Fitting a nanobody to Thermovibrio glutaredoxin 2

This site on glutaredoxin 2 from Thermovibrio puts greasy side chains close to charged ones. A loop bearing leucine, isoleucine and phenylalanine lies between helical residues and a strand carrying glutamate and arginines. A binder has to cover the nonpolar surface without burying charges that have no partner. The structures here are models, and every effect on binding is computed from them, never measured.

Target: MRLLFFSSARCSVCEPLKEKVKAAAEEFGVEFKELPLEQFPQEAAQRLIFSAPTVVAEEEGRELRRWSGVFSVESVREFLRRYKS

Starting nanobody: QVQLVESGGGLVQAGGSLRLSCVVSGSSFDFAIIGWYRQAPGKQRELVAAIDSDGRTIYVDSVKGRFTISKDNAKKTVYLQMNSLKPEDTADYFCNLRLRGEYPSDVWGQGTQVTVSS

Numbering runs sequentially along each chain, not by an antibody scheme. At the start, the binder's I33 in CDR1 and A50, D52, R56 and I58 in CDR2 gather around target F50. Framework L47 rests on target L48, while CDR3 faces the charged strand. All substitutions are in the binder, and each round builds on the incumbent, the best design so far.

Round 1. Y59K/R98S changes a CDR2 tyrosine with no lasting target contact and a CDR3 arginine that forms a salt bridge with target E63, close to target R66. Placed in the incumbent, the pair shifts predicted binding unfavorably. Neither new residue holds a contact. The pose moves, bringing binder D61 onto target Q42 and binder Y103 onto target L48, and breaking binder E102's salt bridge with target R82. Losing the E63 pairing is a plausible cause, though Y59K is not tested separately.

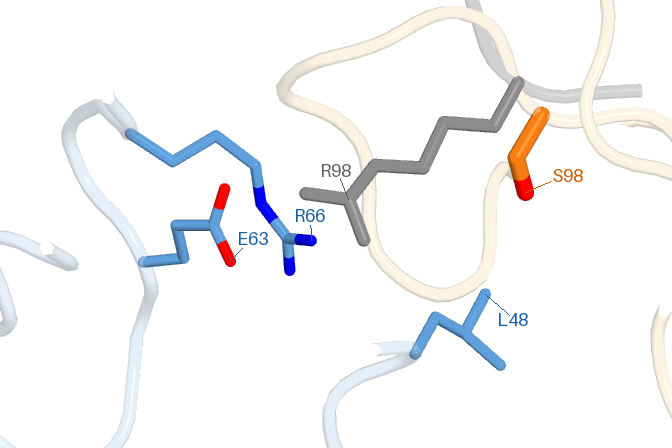
R98S near target L48, E63 and R66, with the old side chain gray, the new one orange and target residues blue. The close-ups each come from a single predicted structure, whose polar contacts are dashed; the text goes by what most predictions agree on, which may be fewer bonds.

Round 2. D52Y/I58M alters two CDR2 residues: D52 lies against target F50, and I58 against target A45, L48, I49 and F50. Under this variant, the modeled interaction is strongly disfavored. No reliable pose emerges, so there are no new contacts to read. A bulky ring and a longer, more flexible chain may fit poorly around F50.

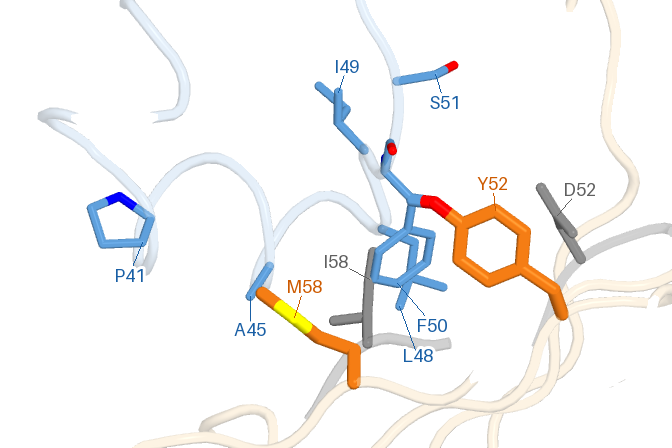
D52Y/I58M with target A45, L48, I49 and F50.

Round 3. R56Y/I58W puts aromatic rings in place of R56, which leans on target F50, and its neighbor I58. Computationally, this binder compares very unfavorably with the incumbent. The model cannot place it confidently. Crowding is possible, but this pair alone cannot show which ring is responsible.

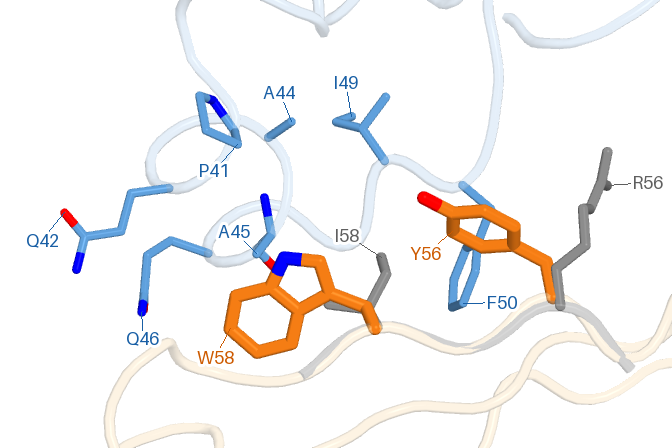
R56Y/I58W laid onto the earlier pose, near target A45, I49 and F50.

Round 4. I58W now comes alone, replacing the isoleucine that spans target A45 and the L48 to F50 loop. The prediction is that it hurts binding badly. Again no dependable pose appears. Tryptophan is therefore enough to produce a loss like that of round 3, probably because its rigid double ring is too large for this spot.

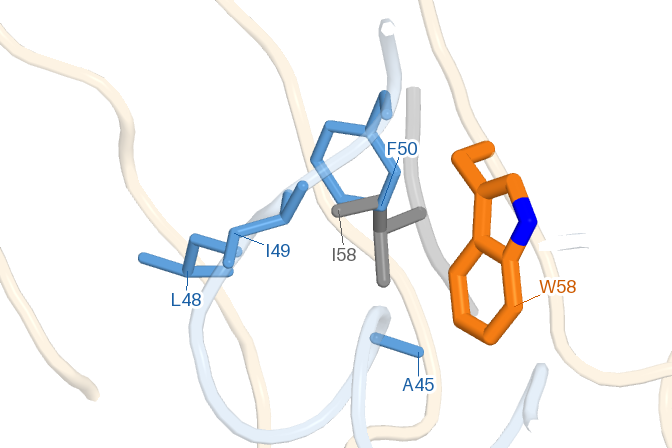
I58W with target A45, L48, I49 and F50.

Round 5. I58L/P104L swaps the same isoleucine for its isomer and replaces a CDR3 proline that only grazes target E63 and L64. With both introduced, the predicted verdict is essentially no change, and the incumbent stays. L58 keeps target L48, I49 and F50 but loses A45. L104 makes no lasting contact, and binder E102's bridge to target R82 disappears. Position 58 appears to tolerate a similar aliphatic residue, unless the two effects cancel.

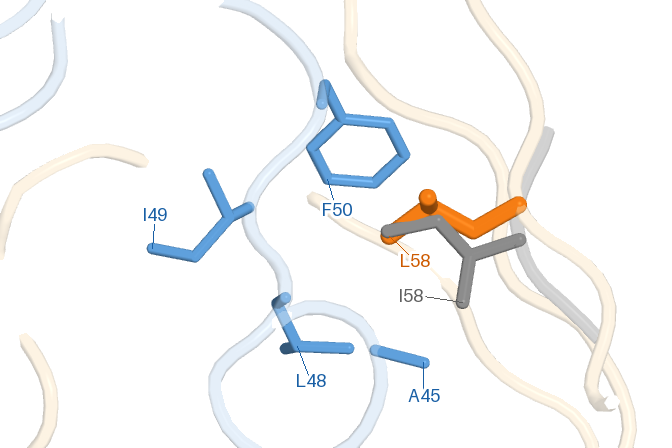
I58L with target A45, L48, I49 and F50.

Round 6. E102P replaces the CDR3 glutamate that lies against target R65 and pairs with target R82. Carrying it, the binder is predicted to bind better and becomes the incumbent. P102 gives up the salt bridge but stays on R65 and makes a backbone-to-backbone hydrogen bond with target R66. Binder Y103 also settles onto R65. Proline restricts the backbone and may hold the loop in a shape that suits the strand, which could outweigh an exposed ion pair.

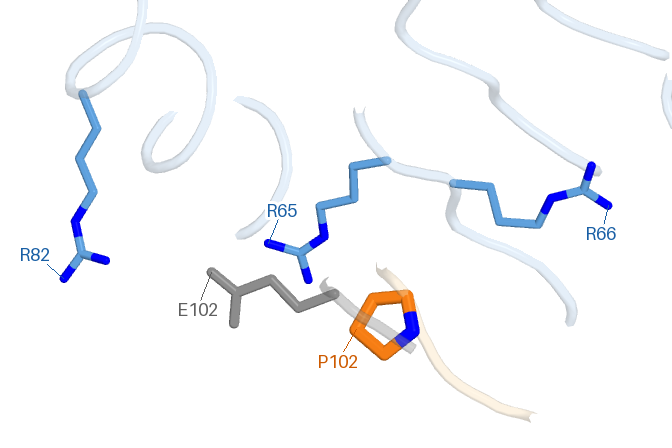
E102P with target R65, R66 and R82.

Round 7. R56Y/I58V changes the arginine on target F50 and shortens the isoleucine, now touching target A45, L48 and F50. In the incumbent, this pair moves predicted binding in the unfavorable direction. Y56 only brushes F50 and V58 no longer reaches L48, although the backbone of binder Y59 gains a hydrogen bond to target Q42. Thinner coverage of the greasy loop may explain the loss, with either substitution contributing.

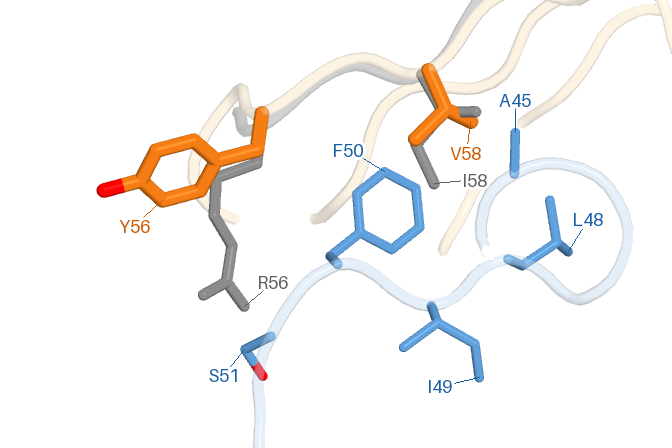
R56Y/I58V with target A45, L48, I49 and F50.

Round 8. A50E/I51P alters CDR2 where binder A50 lightly touches target L48 and F50, and I51 lightly touches that phenylalanine too. Under this variant, interaction is predicted to be heavily disfavored. No trustworthy pose results. Glutamate would bring a charge against nonpolar surface, and proline could disturb the binder's own strand, so either might be responsible.

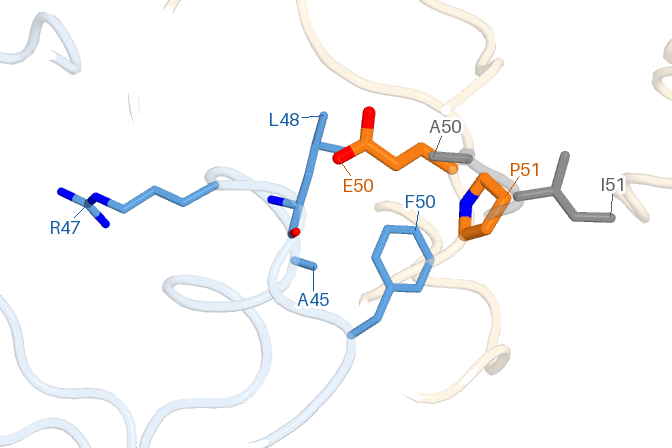
A50E/I51P laid onto the earlier pose, near target L48 and F50.

Round 9. I33F/D52N changes a CDR1 and a CDR2 residue that both rest on target F50. Computationally, this binder compares favorably with the incumbent and replaces it. F33 reaches target L48 and R66 as well as F50, N52 stays on F50, and binder P104 now sits against target L64. The ring seems to link the greasy loop to the strand, while asparagine keeps aspartate's shape without its charge. The gain belongs to the pair.

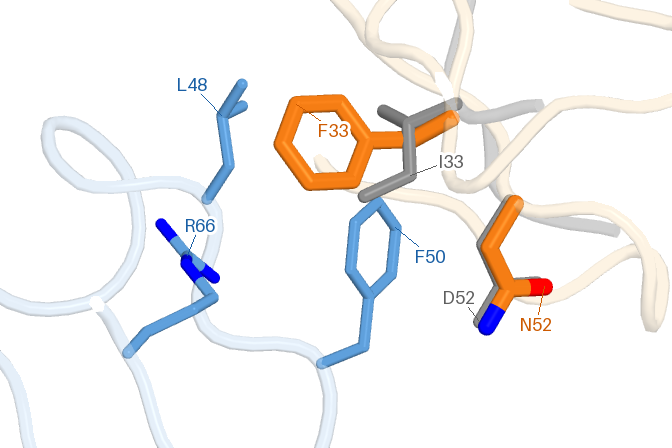
I33F/D52N with target L48, F50 and R66.

Round 10. I58V/P102W replaces the isoleucine on target A45, L48, I49 and F50, and the proline that holds target R65 and R66. By prediction, the pair hurts binding severely. V58 keeps only A45 and F50, and W102 has no stable contact. Binder F33 leaves target R66 and binder P104 leaves target L64. New contacts from binder A50 to target F50 and binder D61 to target Q42 apparently cannot make up for a looser grip on both loop and strand.

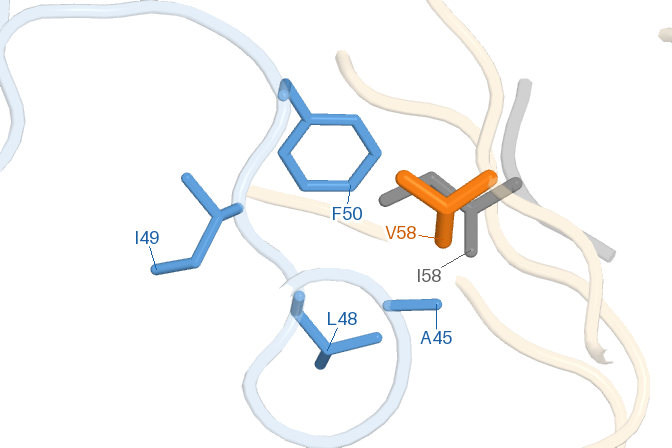
I58V with target A45, L48, I49 and F50.

Round 11. P102V/Y103H changes two CDR3 residues lying on target R65, the first also hydrogen-bonded to target R66. If they are introduced, the computed verdict is a large impairment. V102 still touches R65 but lacks the backbone bond, and H103 merely skims target L64. This fits the idea that proline shapes the loop, though losing the tyrosine's contact may matter too.

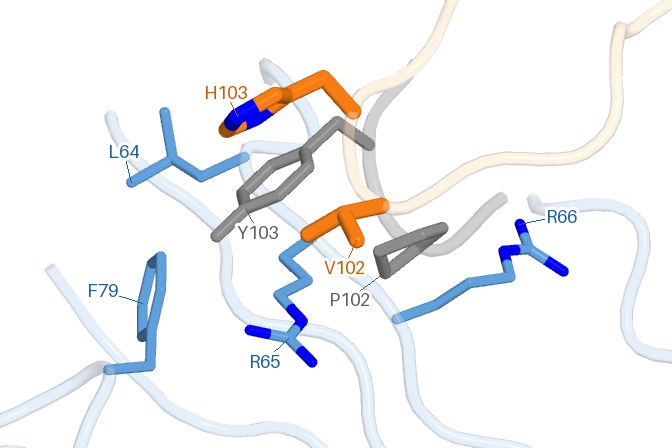
P102V/Y103H with target L64, R65, R66 and F79.

Round 12. A32M/L99E alters a CDR1 and a CDR3 residue, neither in steady contact with the target. Carrying both, the binder is expected to bind better and takes over as the incumbent. M32 just reaches target R66, and E99 makes no lasting contact. The contacts do not explain this gain.

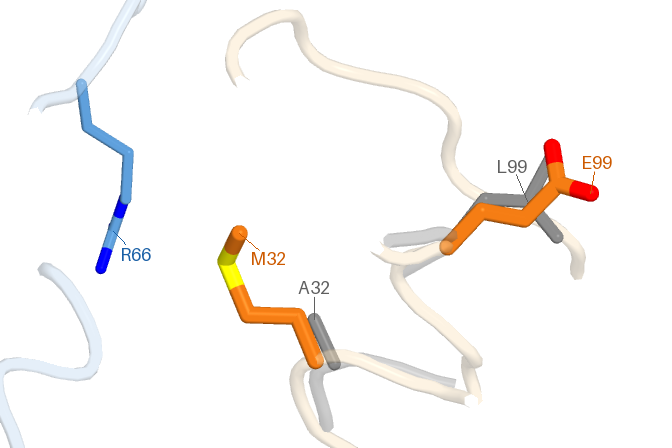
A32M/L99E with target R66.

Round 13. A50P replaces the small CDR2 residue that grazes target L48 and F50. Placed in the incumbent, it shifts predicted binding sharply for the worse. Binder P50 presses on both residues and binder R56 on target F50, but binder I58 loses target L48. Proline lacks a backbone NH and may distort the strand that supports CDR2, so closer contact need not mean a better fit.

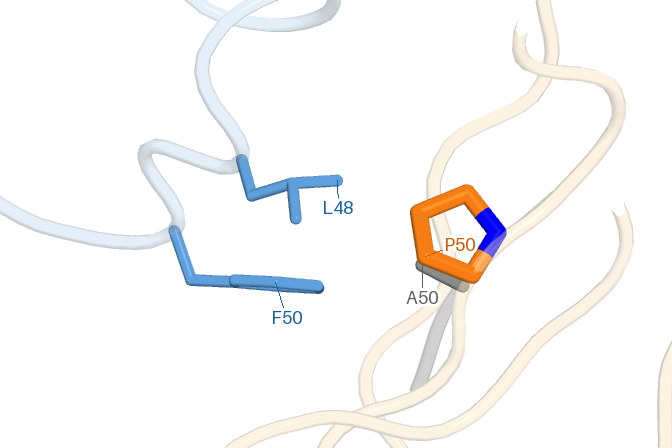
A50P with target L48 and F50.

Round 14. N52Y enlarges the CDR2 asparagine that sits against target F50. Under this variant, the modeled interaction is greatly disfavored. The binder adopts a different pose, with Y52 only glancing off target P41. The ring probably cannot fit beside F50, which would also be consistent with round 2.

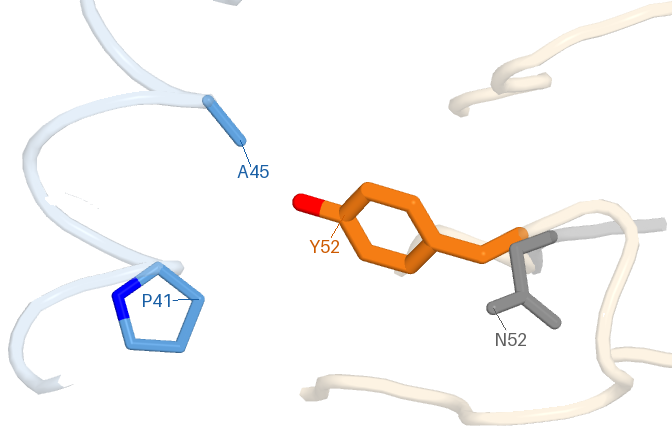
N52Y near target P41 and A45, with the old binder laid onto the new pose.

Round 15. F33Y/N52M adds a hydroxyl to the ring touching target L48, F50 and R66, and replaces the asparagine on F50. Computationally, this binder compares far less favorably with the target than the incumbent does. No convincing pose is found. The hydroxyl may be costly to bury or the methionine too long, and the two cannot be separated.

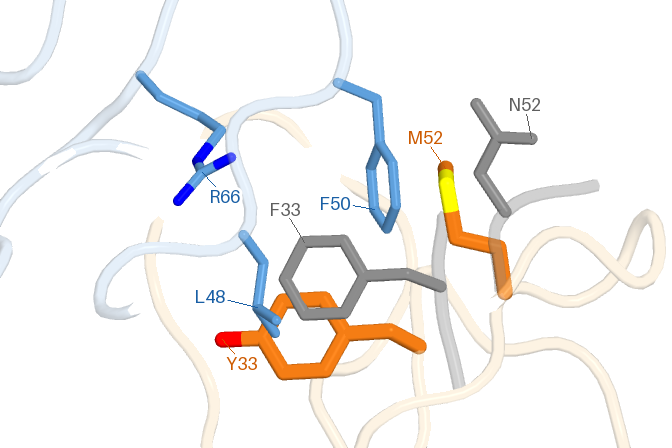
F33Y/N52M with target L48, F50 and R66.

Round 16. R98Y/P104K removes the arginine paired with target E63 and the proline now resting on target E63 and L64. The forecast is that this hurts binding considerably. Y98 hydrogen-bonds to E63, K104 hardly reaches E63 or L64, and binder Y103 gains target F79. A neutral hydrogen bond may be a poor substitute for the salt bridge, and the lysine does not restore that pairing.

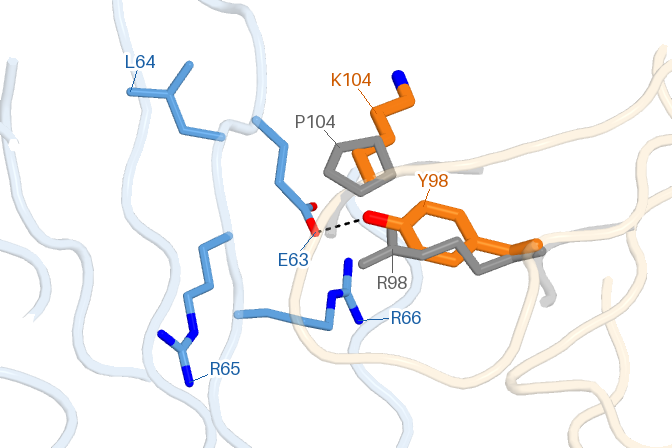
R98Y/P104K with target E63, L64, R65 and R66.

Round 17. F33T shrinks the CDR1 residue that spans target L48, F50 and R66. If it is introduced, the predicted verdict is a major impairment. T33 retains only F50, while binder L47 picks up target A45 and Q46, and binder D61 meets target Q42. This lone substitution shows that position 33 matters, probably because a small side chain cannot span loop and strand.

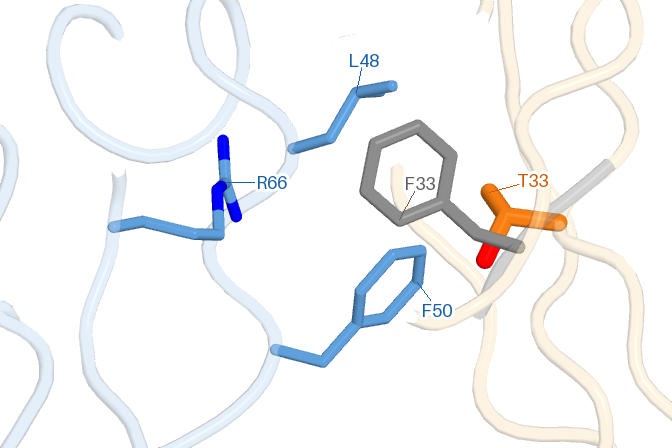
F33T with target L48, F50 and R66.

Round 18. N52T/Y103W changes the asparagine on target F50 and the tyrosine on target R65. Carrying the pair, the binder is predicted to bind much worse. The model yields no secure pose. Threonine's branching or tryptophan's bulk could disturb the fit, but there are no contacts to decide between them.

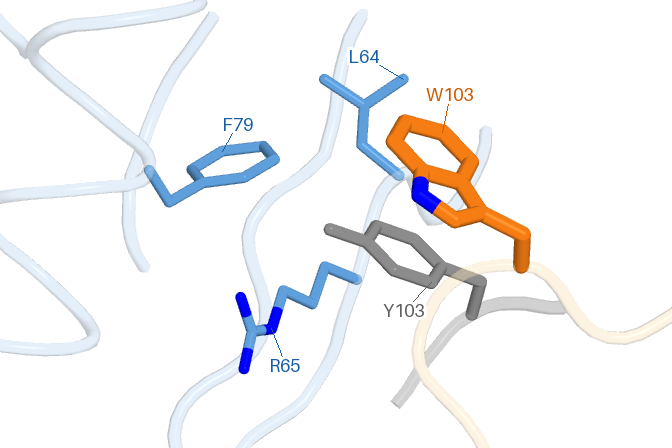
Y103W laid onto the earlier pose, near target L64, R65 and F79.

Round 19. F33E/P104M replaces the ring on target L48, F50 and R66 and the proline on target E63 and L64. In the incumbent, these shift predicted binding very unfavorably. E33 keeps only F50, and M104 scarcely meets E63. Binder R98 loses its salt bridge, binder P102 loses target R65 and R66, and binder R100 approaches the like-charged R66. Although binder A50 gains target F50, CDR3 seems to have lost its hold, and either substitution could contribute.

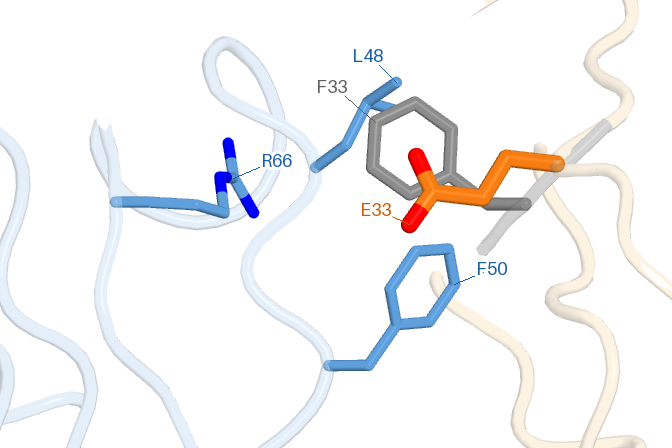
F33E with target L48, F50 and R66.

The best design overall is the round 12 incumbent, carrying A32M/I33F/D52N/L99E/E102P. It has a confidently modeled interface and is predicted to bind far better than the starting nanobody.

Final nanobody: QVQLVESGGGLVQAGGSLRLSCVVSGSSFDFMFIGWYRQAPGKQRELVAAINSDGRTIYVDSVKGRFTISKDNAKKTVYLQMNSLKPEDTADYFCNLRERGPYPSDVWGQGTQVTVSS

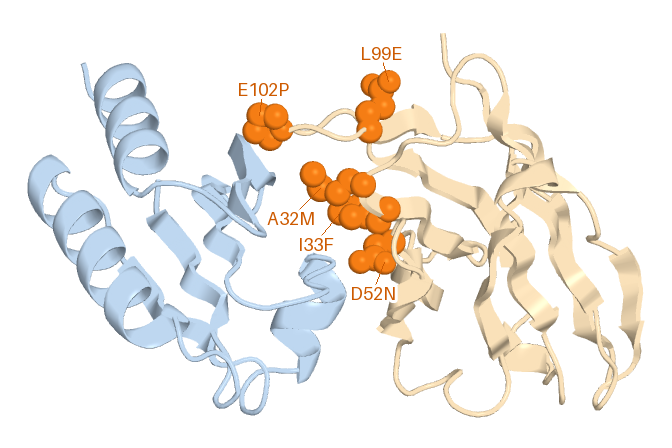
The final complex, with the target pale blue, the binder pale orange and side chains that differ from the start as orange spheres.

Around target L48 and F50, the predictions favor close, mostly nonpolar packing. That means phenylalanine at binder position 33, a compact residue such as asparagine at 52, and isoleucine or perhaps leucine at 58. Binder A50 stays small, L47 rests on target L48, and R56 hydrogen-bonds to the backbone of target F50.

Along the target's E63 to R66 strand, they favor arginine at binder position 98 to pair with E63, and proline at 102, whose backbone bonds to R66. Binder Y103 and P104 cover target R65 and L64, though their individual contributions are unresolved. M32 and E99 are favored together for reasons that remain unclear.

The clearest predicted things to avoid are binder substitutions tested alone: threonine at 33, proline at 50, tyrosine at 52 and tryptophan at 58. Evidence from pairs also cautions against a charge at 33 or 50, valine at 58, and giving up R98 or P102.